# Substitutions in a minibinder against an actinomycete lipoprotein

The target was a periplasmic or secreted lipoprotein from Actinomycetes, possibly a single domain of it.

Target sequence: MSPAVPTGLSGAAVAKALERGGFEYVSTRGSHAKYRSGERTAIVPLHRSLAPGTLRSILRQANWTVDDLQAHLK

The starting minibinder, 71 residues long: NRMRRRIKRQIELYADLIYPIAKDNNLTLEEKEKAFKDLLEFLKEDFGENFTEEDEKEFLRKFEEIVKELQ

Predicted starting complex, target first:
């Protein structure tokens, strides 16, 4: 089993995945977009390519596994 | 009580986001400082008056610890 997250994903791609998974866009401050589902808030840096650590942080905020993310990517 | 747990959890989650941002060699210092400010403003927006001066000091302290650790 590999805990590695996908590489090369943009903030925009992750934001779309969050929307497909039930998160709603709330607001943007600077280069950071906020998404919400219930009491969960996920902040997505709108970078062209997210560092692995940044992506792991987003998944933790959303309480998603890598599999959850991959299920909502197209 | 539930609100206090929610605020503390959110501070921890945003601090965990700051860590990879602070390590990102493709970002300038100005961009890293702005990321901290953006996250602080999101906390104030989410919790309003429930986000106290003590909570803000705690978030600042976590940021300072992360910056210090990366040096």
């Amino acid at each position: 089993m590999s805990p590695a997250v996908p590489t090369g994903l943009s903030g925009a791609a992750v934001a779309k995945a969050l929307e497909r998974g039930g998160f709603e866009y709330v607001s943007t401050r600077g280069s950071h977009a906020k998404y919400r589902s219930g009491e969960r808030t996920a902040i997505v840096p709108l970078h062209r390519s997210l560092a692995p650590g940044t992506l792991r942080s987003i998944l933790r905020q959303a309480n998603w596994t890598v599999d959850d993310l991959q299920a909502h990517l197209k | 009580n539930r609100m206090r747990r929610r605020i503390k959890r959110q501070i921890e989650l945003y601090a965990d986001l700051i860590y990879p941002i602070a390590k990102d060699n493709n970002l300038t210092l100005e961009e890293k400082e702005k990321a901290f400010k953006d996250l602080l403003e999101f906390l104030k927006e989410d919790f309003g008056e429930n986000f106290t001066e003590e909570d803000e000091k705690e978030f600042l302290r976590k940021f300072e610890e992360i910056v210090k650790e990366l040096q």

The target's site spanned strands and a helical region. The strands presented Arg29, His32, Lys34 and Arg36 alongside hydrophobic Ile43, while the helical part contributed Gly53, Thr54, Ser57, Arg60 and Gln61. The binder's first helix lay against the helical part and reached Ile43, and its second helix covered the strands.

All structures and changes in binding described here were computed by a model, and none was measured. Each design was built on the best one so far, the incumbent, and compared with it. Substitutions always refer to the binder.

## D38Y and L39W

With D38Y and L39W, the binder was predicted to underperform the starting design by a wide margin. In the second helix, Asp38 had touched target Arg29 and hydrogen-bonded to His32, while Leu39 rested against target Ile43. The variant could not be placed reliably on the target, and neither substitution could be singled out. Both were dropped.

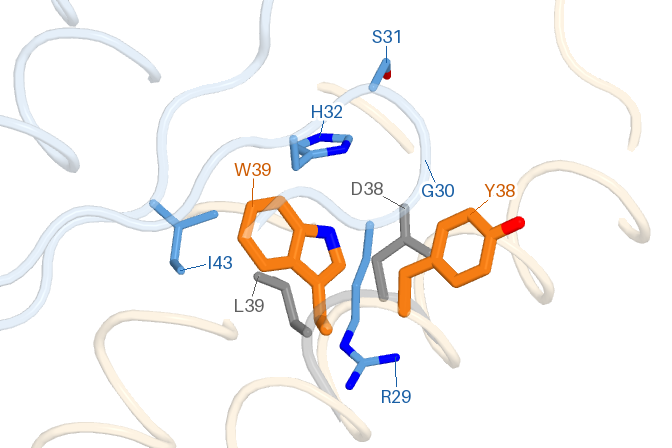
D38Y and L39W near target Arg29, Gly30, Ser31, His32 and Ile43, with old side chains gray, new ones orange and target residues blue. Throughout, dashed lines are the polar contacts of just the one model drawn; the description keeps to bonds found in a majority of the models.

## L27V

When L27V went into the binder, predicted affinity rose sharply. Leu27, in the loop between the first two helices, had leaned on target His47, whereas the shorter valine made no lasting contact. The contacts did not explain the gain. This design became the incumbent.

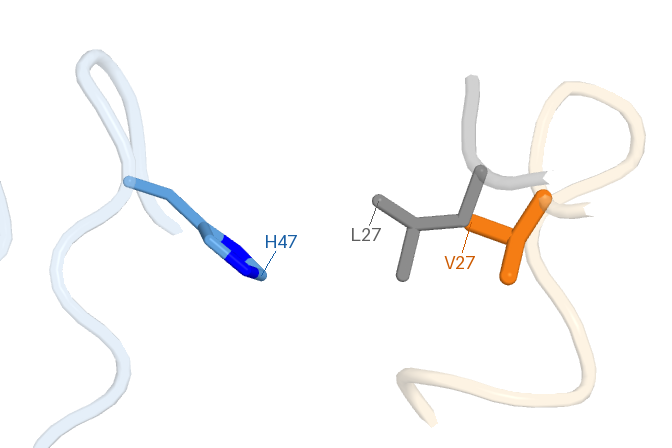
L27V beside target His47.

## K44Y

The K44Y variant's computed affinity appeared far lower than the incumbent's. Neither residue at this second-helix position held a target contact. Elsewhere, binder Glu45 gained a hydrogen bond to target Ser27, but the first helix lost contacts with target Glu39, Pro45 and Gln61, suggesting an indirect effect on its seating. Lys44 stayed.

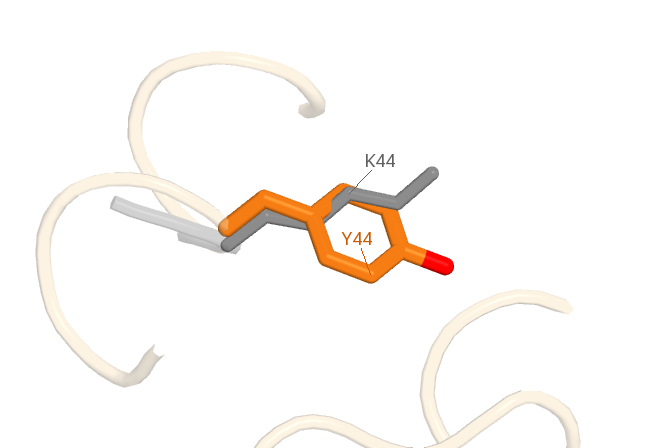
K44Y, with no target residue near enough to draw.

## E41D and N50D

In the variant with E41D and N50D, modelled binding was weaker than in the incumbent. Asp41, in the second helix, stayed against target Arg29 and formed a salt bridge with it, while loop position 50 had no steady contact before or after. These contacts offered no reason for the loss, and the pair was discarded.

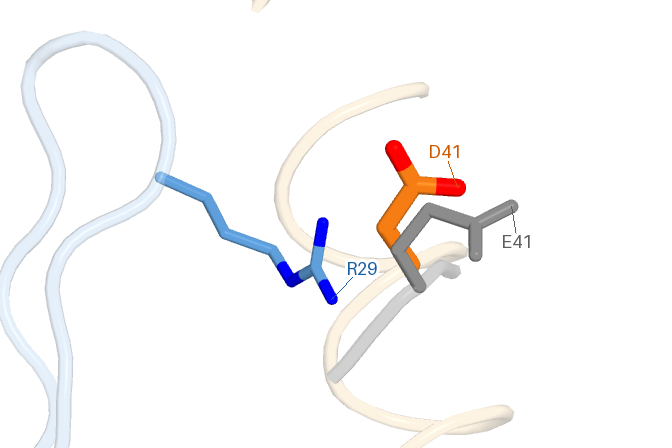
E41D beside target Arg29.

## D38Y

Assessed alone, D38Y gave a binder predicted to outperform the incumbent. Tyr38 gave up the aspartate's hydrogen bond to target His32 but lay across Arg29, Gly30 and His32, a surface that probably suited a broad ring. Binder Glu31 and Glu45 gained hydrogen bonds to target Ser31 and Ser27, respectively, and binder Glu41 formed a salt bridge with target Arg29.

D38Y was carried forward. Its success pointed to L39W, alone or in combination, as the likely problem in the earlier pair, although that design also lacked Val27.

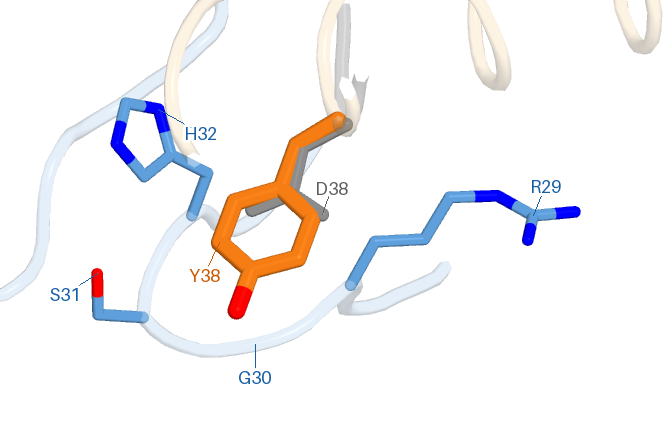
D38Y with target Arg29, Gly30, Ser31 and His32.

## L17N and I21Y

When L17N and I21Y entered the first helix, predicted affinity fell steeply. Leu17 had nestled against target Ile43, Pro45 and Ser57; asparagine exchanged that packing for a hydrogen bond to the Ile43 backbone. Tyr21 hydrogen-bonded to target His47, where Ile21 had only grazed the site, and the binder shifted. The new polar bonds may not have repaid the lost hydrophobic contact. Neither substitution was kept.

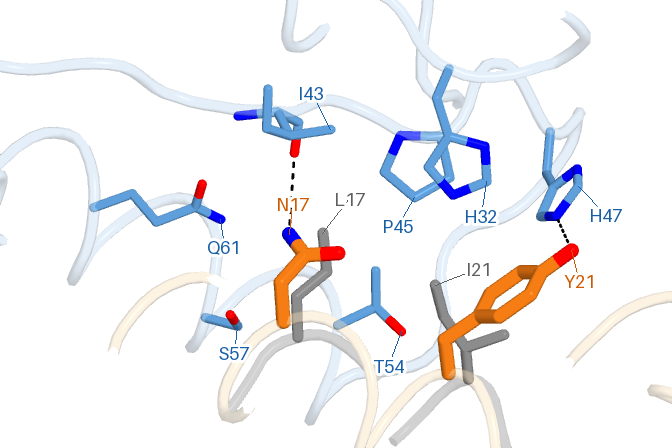
L17N and I21Y among target residues including Ile43, Pro45, His47 and Ser57.

## L17Q and F42L

With L17Q and F42L, computed affinity seemed far below the incumbent's. Phe42, in the second helix, had contacted target Arg29, His32, Lys34 and Ile43, sharing the last with binder Leu17. No reliable bound arrangement emerged. Thinning the hydrophobic cover of Ile43 from both helices was a plausible cause, and the incumbent stood.

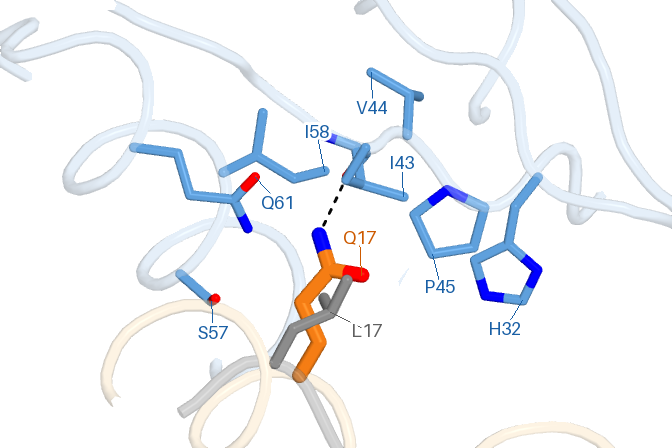
L17Q with target residues including Ile43, Pro45 and Ser57.

## R9T and E41D

In the variant with R9T and E41D, predicted binding was about as strong as in the incumbent. Thr9 lost the first-helix arginine's glancing contact with target Arg60. Asp41 preserved the salt bridge to target Arg29, suggesting that either acid could serve and that N50D might have caused the earlier decline. The pair was not adopted.

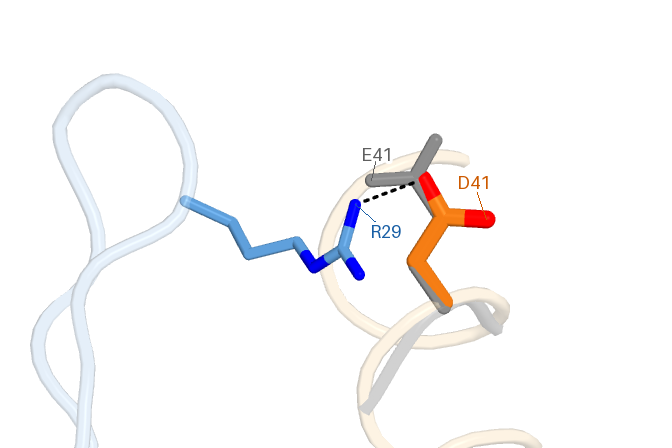
E41D next to target Arg29.

## D16L and E41L

The binder carrying D16L and E41L was predicted to underperform the incumbent. Asp16, in the first helix, had formed a salt bridge with target Arg60, as Glu41 had with target Arg29. The leucines still touched those arginines but could not pair with their charges, which probably accounted for the loss. Both acids stayed.

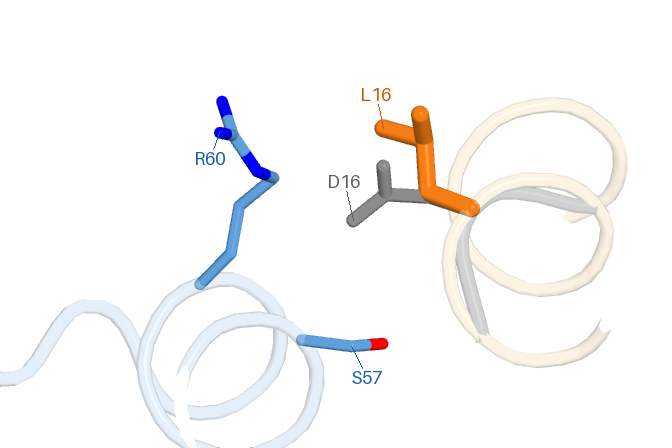
D16L with target Ser57 and Arg60.

## L39M and F42Y

When L39M and F42Y were introduced, modelled affinity held. Met39 only brushed target His32 and Ile43. Tyr42 kept a ring against target Arg29, Lys34 and Ile43 and added hydrogen bonds to the backbone of Arg29 and His32. Other contacts came and went, so gains and losses may have cancelled. The incumbent was retained.

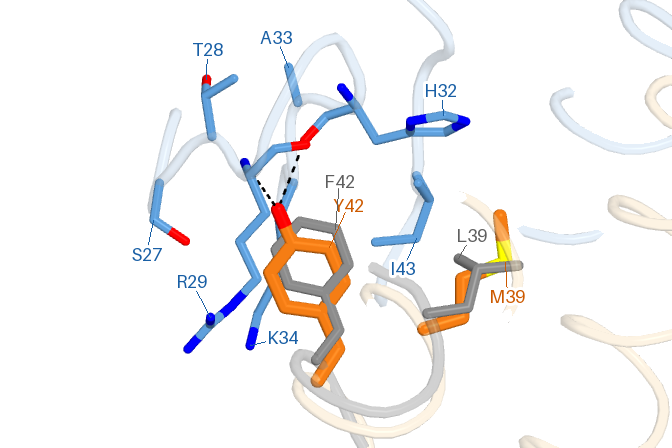
F42Y and L39M with target residues including Arg29, His32, Lys34 and Ile43.

## N1S and P20A

The predicted affinity of the variant with N1S and P20A appeared higher than the incumbent's. The terminal residue made no steady contact in either form. Ala20 sat against target Gly53 and Thr54 as proline had, and binder Leu17 lost its backbone hydrogen bond to target Ser57, so the contacts did not explain the gain. Removing a proline may have regularized the first helix, but P20A was not tested alone. Both were carried forward.

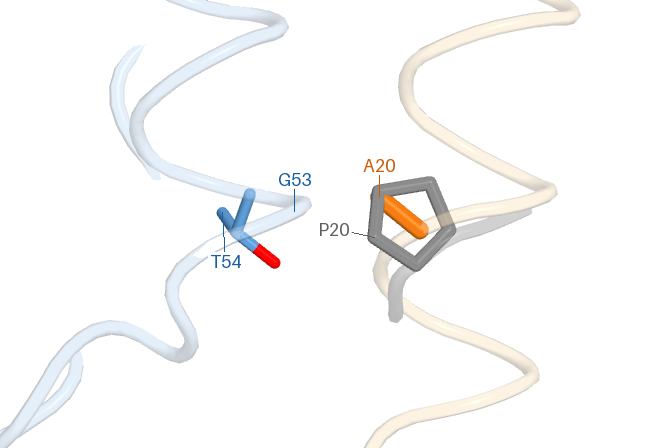
P20A beside target Gly53 and Thr54.

## L13I and E41R

In the variant with L13I and E41R, computed binding was much weaker than in the incumbent. In the first helix, Ile13 kept leucine's contact with target Gln61 but lost Arg60. Arg41 placed a positive charge beside target Arg29, where there had been a salt bridge. Repulsion and poorer packing could both have contributed, and the pair was rejected.

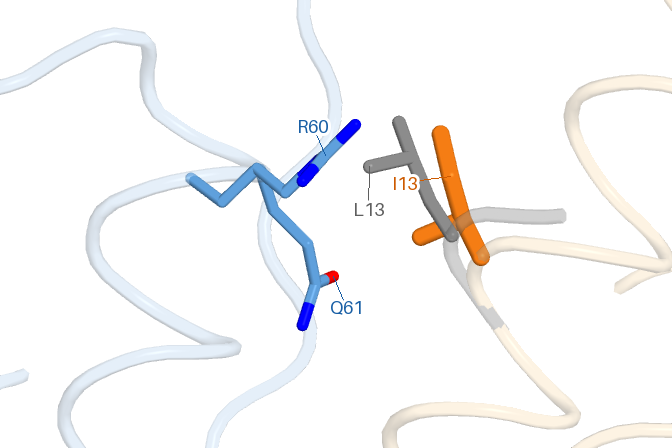
L13I with target Arg60 and Gln61.

## A35V and Y38W

Assessed together, A35V and Y38W gave a binder expected to outperform the incumbent. In the second helix, Val35 settled against target His32, which alanine had scarcely reached, and Trp38 spread a larger ring over target Arg29, Gly30 and His32. Binder Glu31 traded a hydrogen bond to target Ser31 for one to His47, and binder Phe42 reached target Thr28. Fuller coverage around His32 probably helped, though the credit could not be divided. This became the incumbent.

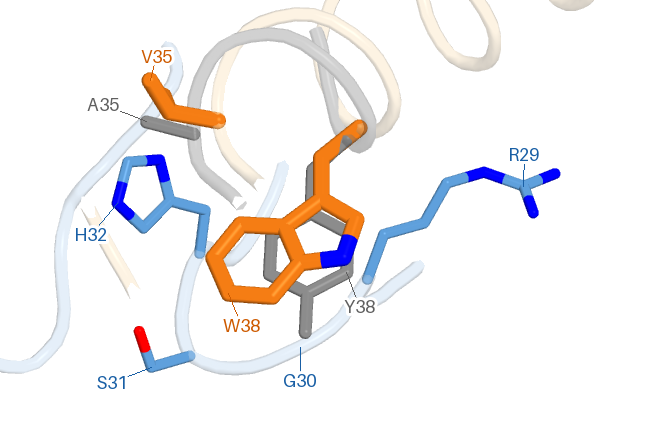
Y38W and A35V with target Arg29, Gly30, Ser31 and His32.

## V27T and F42D

When V27T and F42D went in, predicted affinity fell. Thr27 lost only a faint loop contact with target His47. Asp42 formed a salt bridge with target Lys34 but abandoned the ring's contacts with Thr28, Arg29, His32 and Ile43, while binder Glu45 lost its own bridge to Lys34. The new charge pair seemed a poor exchange for aromatic packing, and both substitutions were dropped.

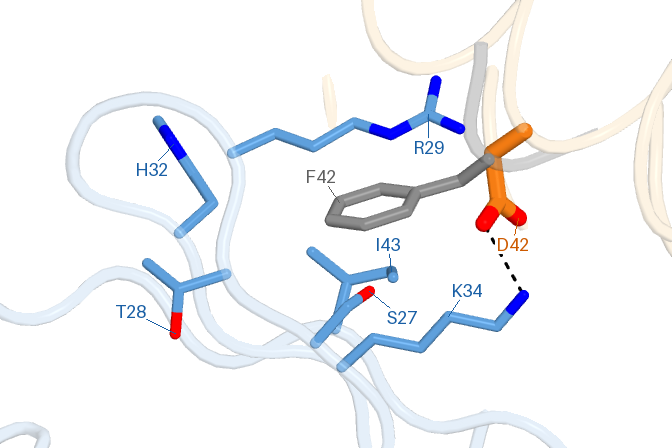
F42D with target Ser27, Thr28, Arg29, His32, Lys34 and Ile43.

## D24I and W38Q

With D24I and W38Q, modelled affinity seemed lower than the incumbent's. Loop position 24 touched target Ala51 either way. Gln38 still met target Arg29 and hydrogen-bonded to His32, but no longer covered Gly30 or His32, and binder Glu31 lost its bonds to target His32 and His47. This fitted a preference for a ring at position 38. The incumbent remained.

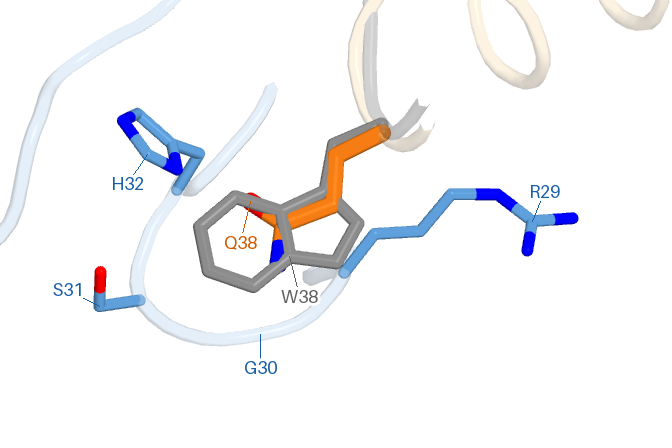
W38Q beside target Arg29, Gly30, Ser31 and His32.

## R6M

In the R6M variant, predicted binding was about as strong as in the incumbent. Methionine lay against target Glu39 as arginine had, suggesting that this first-helix contact did not depend on a positive charge. Arg6 was left in place.

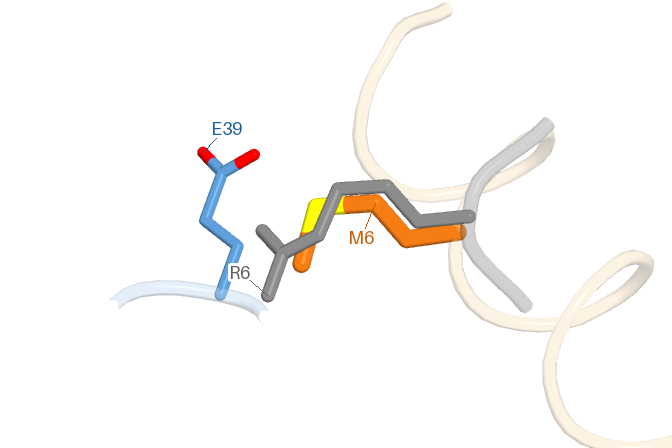
R6M beside target Glu39.

## Y14T

The Y14T binder was predicted to perform like the incumbent. Threonine lost the first-helix tyrosine's contact with target Ile43. Binder Leu17 regained target Pro45, and new hydrogen bonds reached target Lys34 and Thr41, perhaps compensating. The substitution was not kept.

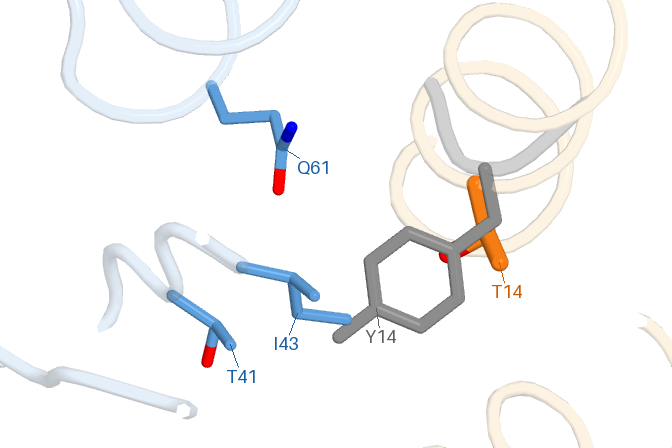
Y14T with target Thr41, Ile43 and Gln61.

## L39Q

When L39Q was put into the binder, computed affinity held. Glutamine replaced packing against target Ile43 with a hydrogen bond to His32, amid several contact changes elsewhere. Position 39 apparently did not need to be hydrophobic, making bulk the likelier difficulty with tryptophan. Leu39 stayed.

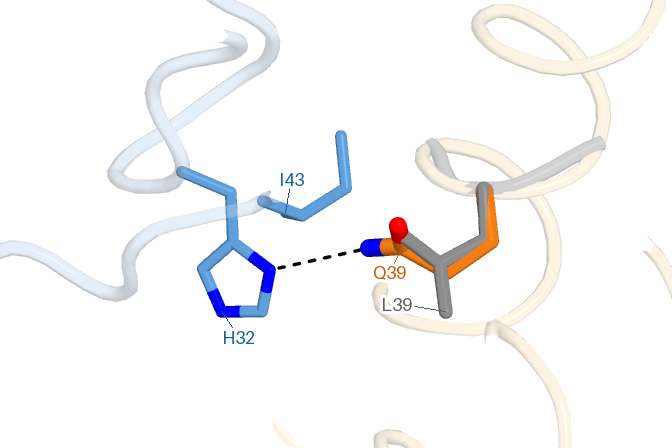
L39Q with target His32 and Ile43.

## A20Y and L39D

The predicted affinity of the variant with A20Y and L39D appeared about the same as the incumbent's. Tyr20 touched target Gly53 but lost Thr54, and Asp39, like glutamine, left target Ile43 to hydrogen-bond with His32. Both positions seemed accommodating, and the incumbent was unchanged.

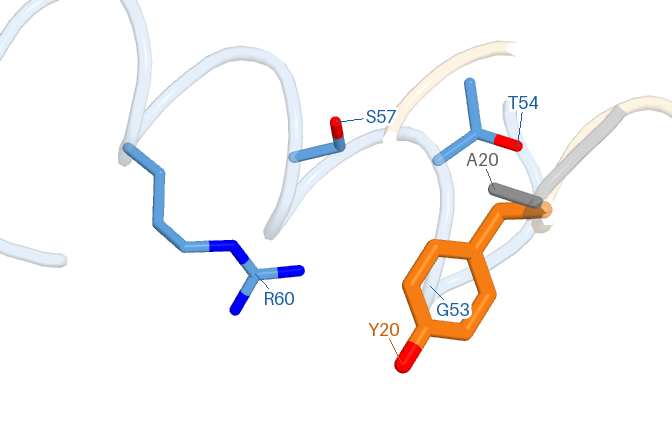
A20Y with target Gly53, Thr54, Ser57 and Arg60.

## The final design

The best design carried N1S, P20A, L27V, A35V and D38W, the last reached by way of tyrosine. It was predicted to bind far better than the start, with a confidently modelled interface.

Final sequence: SRMRRRIKRQIELYADLIYAIAKDNNVTLEEKEKVFKWLLEFLKEDFGENFTEEDEKEFLRKFEEIVKELQ

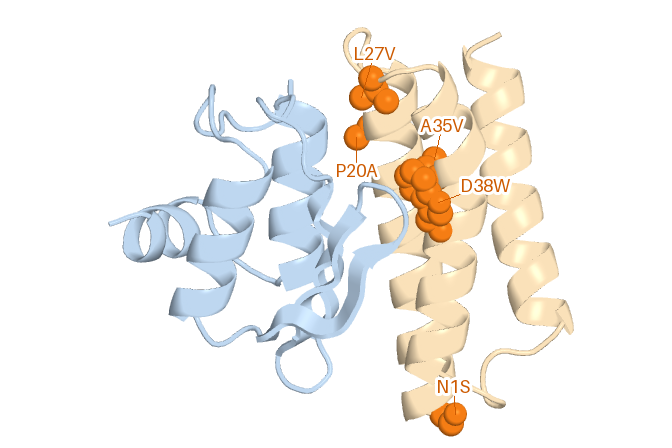
The final complex, with the target pale blue, the binder pale orange and side chains that differ from the start as orange spheres.

## What this target wanted from a binder

The predictions favored aromatic side chains over the target's strands. At binder position 38, tyrosine or tryptophan covered target Arg29, Gly30 and His32, with the best result coming from tryptophan paired with Val35. At position 42, phenylalanine or tyrosine spanned target Arg29, Lys34 and Ile43. From the first helix, the favored designs kept Leu17 against target Ile43 and Leu13 against target Arg60 and Gln61.

Around this packing, they kept acids facing the target's basic residues: binder Asp16 at Arg60, Glu41 at Arg29, Glu45 at Arg29 and Lys34, and Asp46 at Lys34 and Arg36. The last two acids were never varied, so only their contacts supported them. Valine was strongly favored over leucine at loop position 27, for reasons the contacts left open. Binder positions 6, 9, 14, 20 and 39 tolerated quite different side chains.

The predictions disfavored polar residues at binder position 17, loss of the ring at 38 or 42, leucines replacing the acids at 16 and 41, arginine at 41 and tryptophan at 39. Most of these warnings came from paired substitutions and so remained inferences. Tyrosine at 44 was strongly disfavored on its own, despite making no steady contact with the target.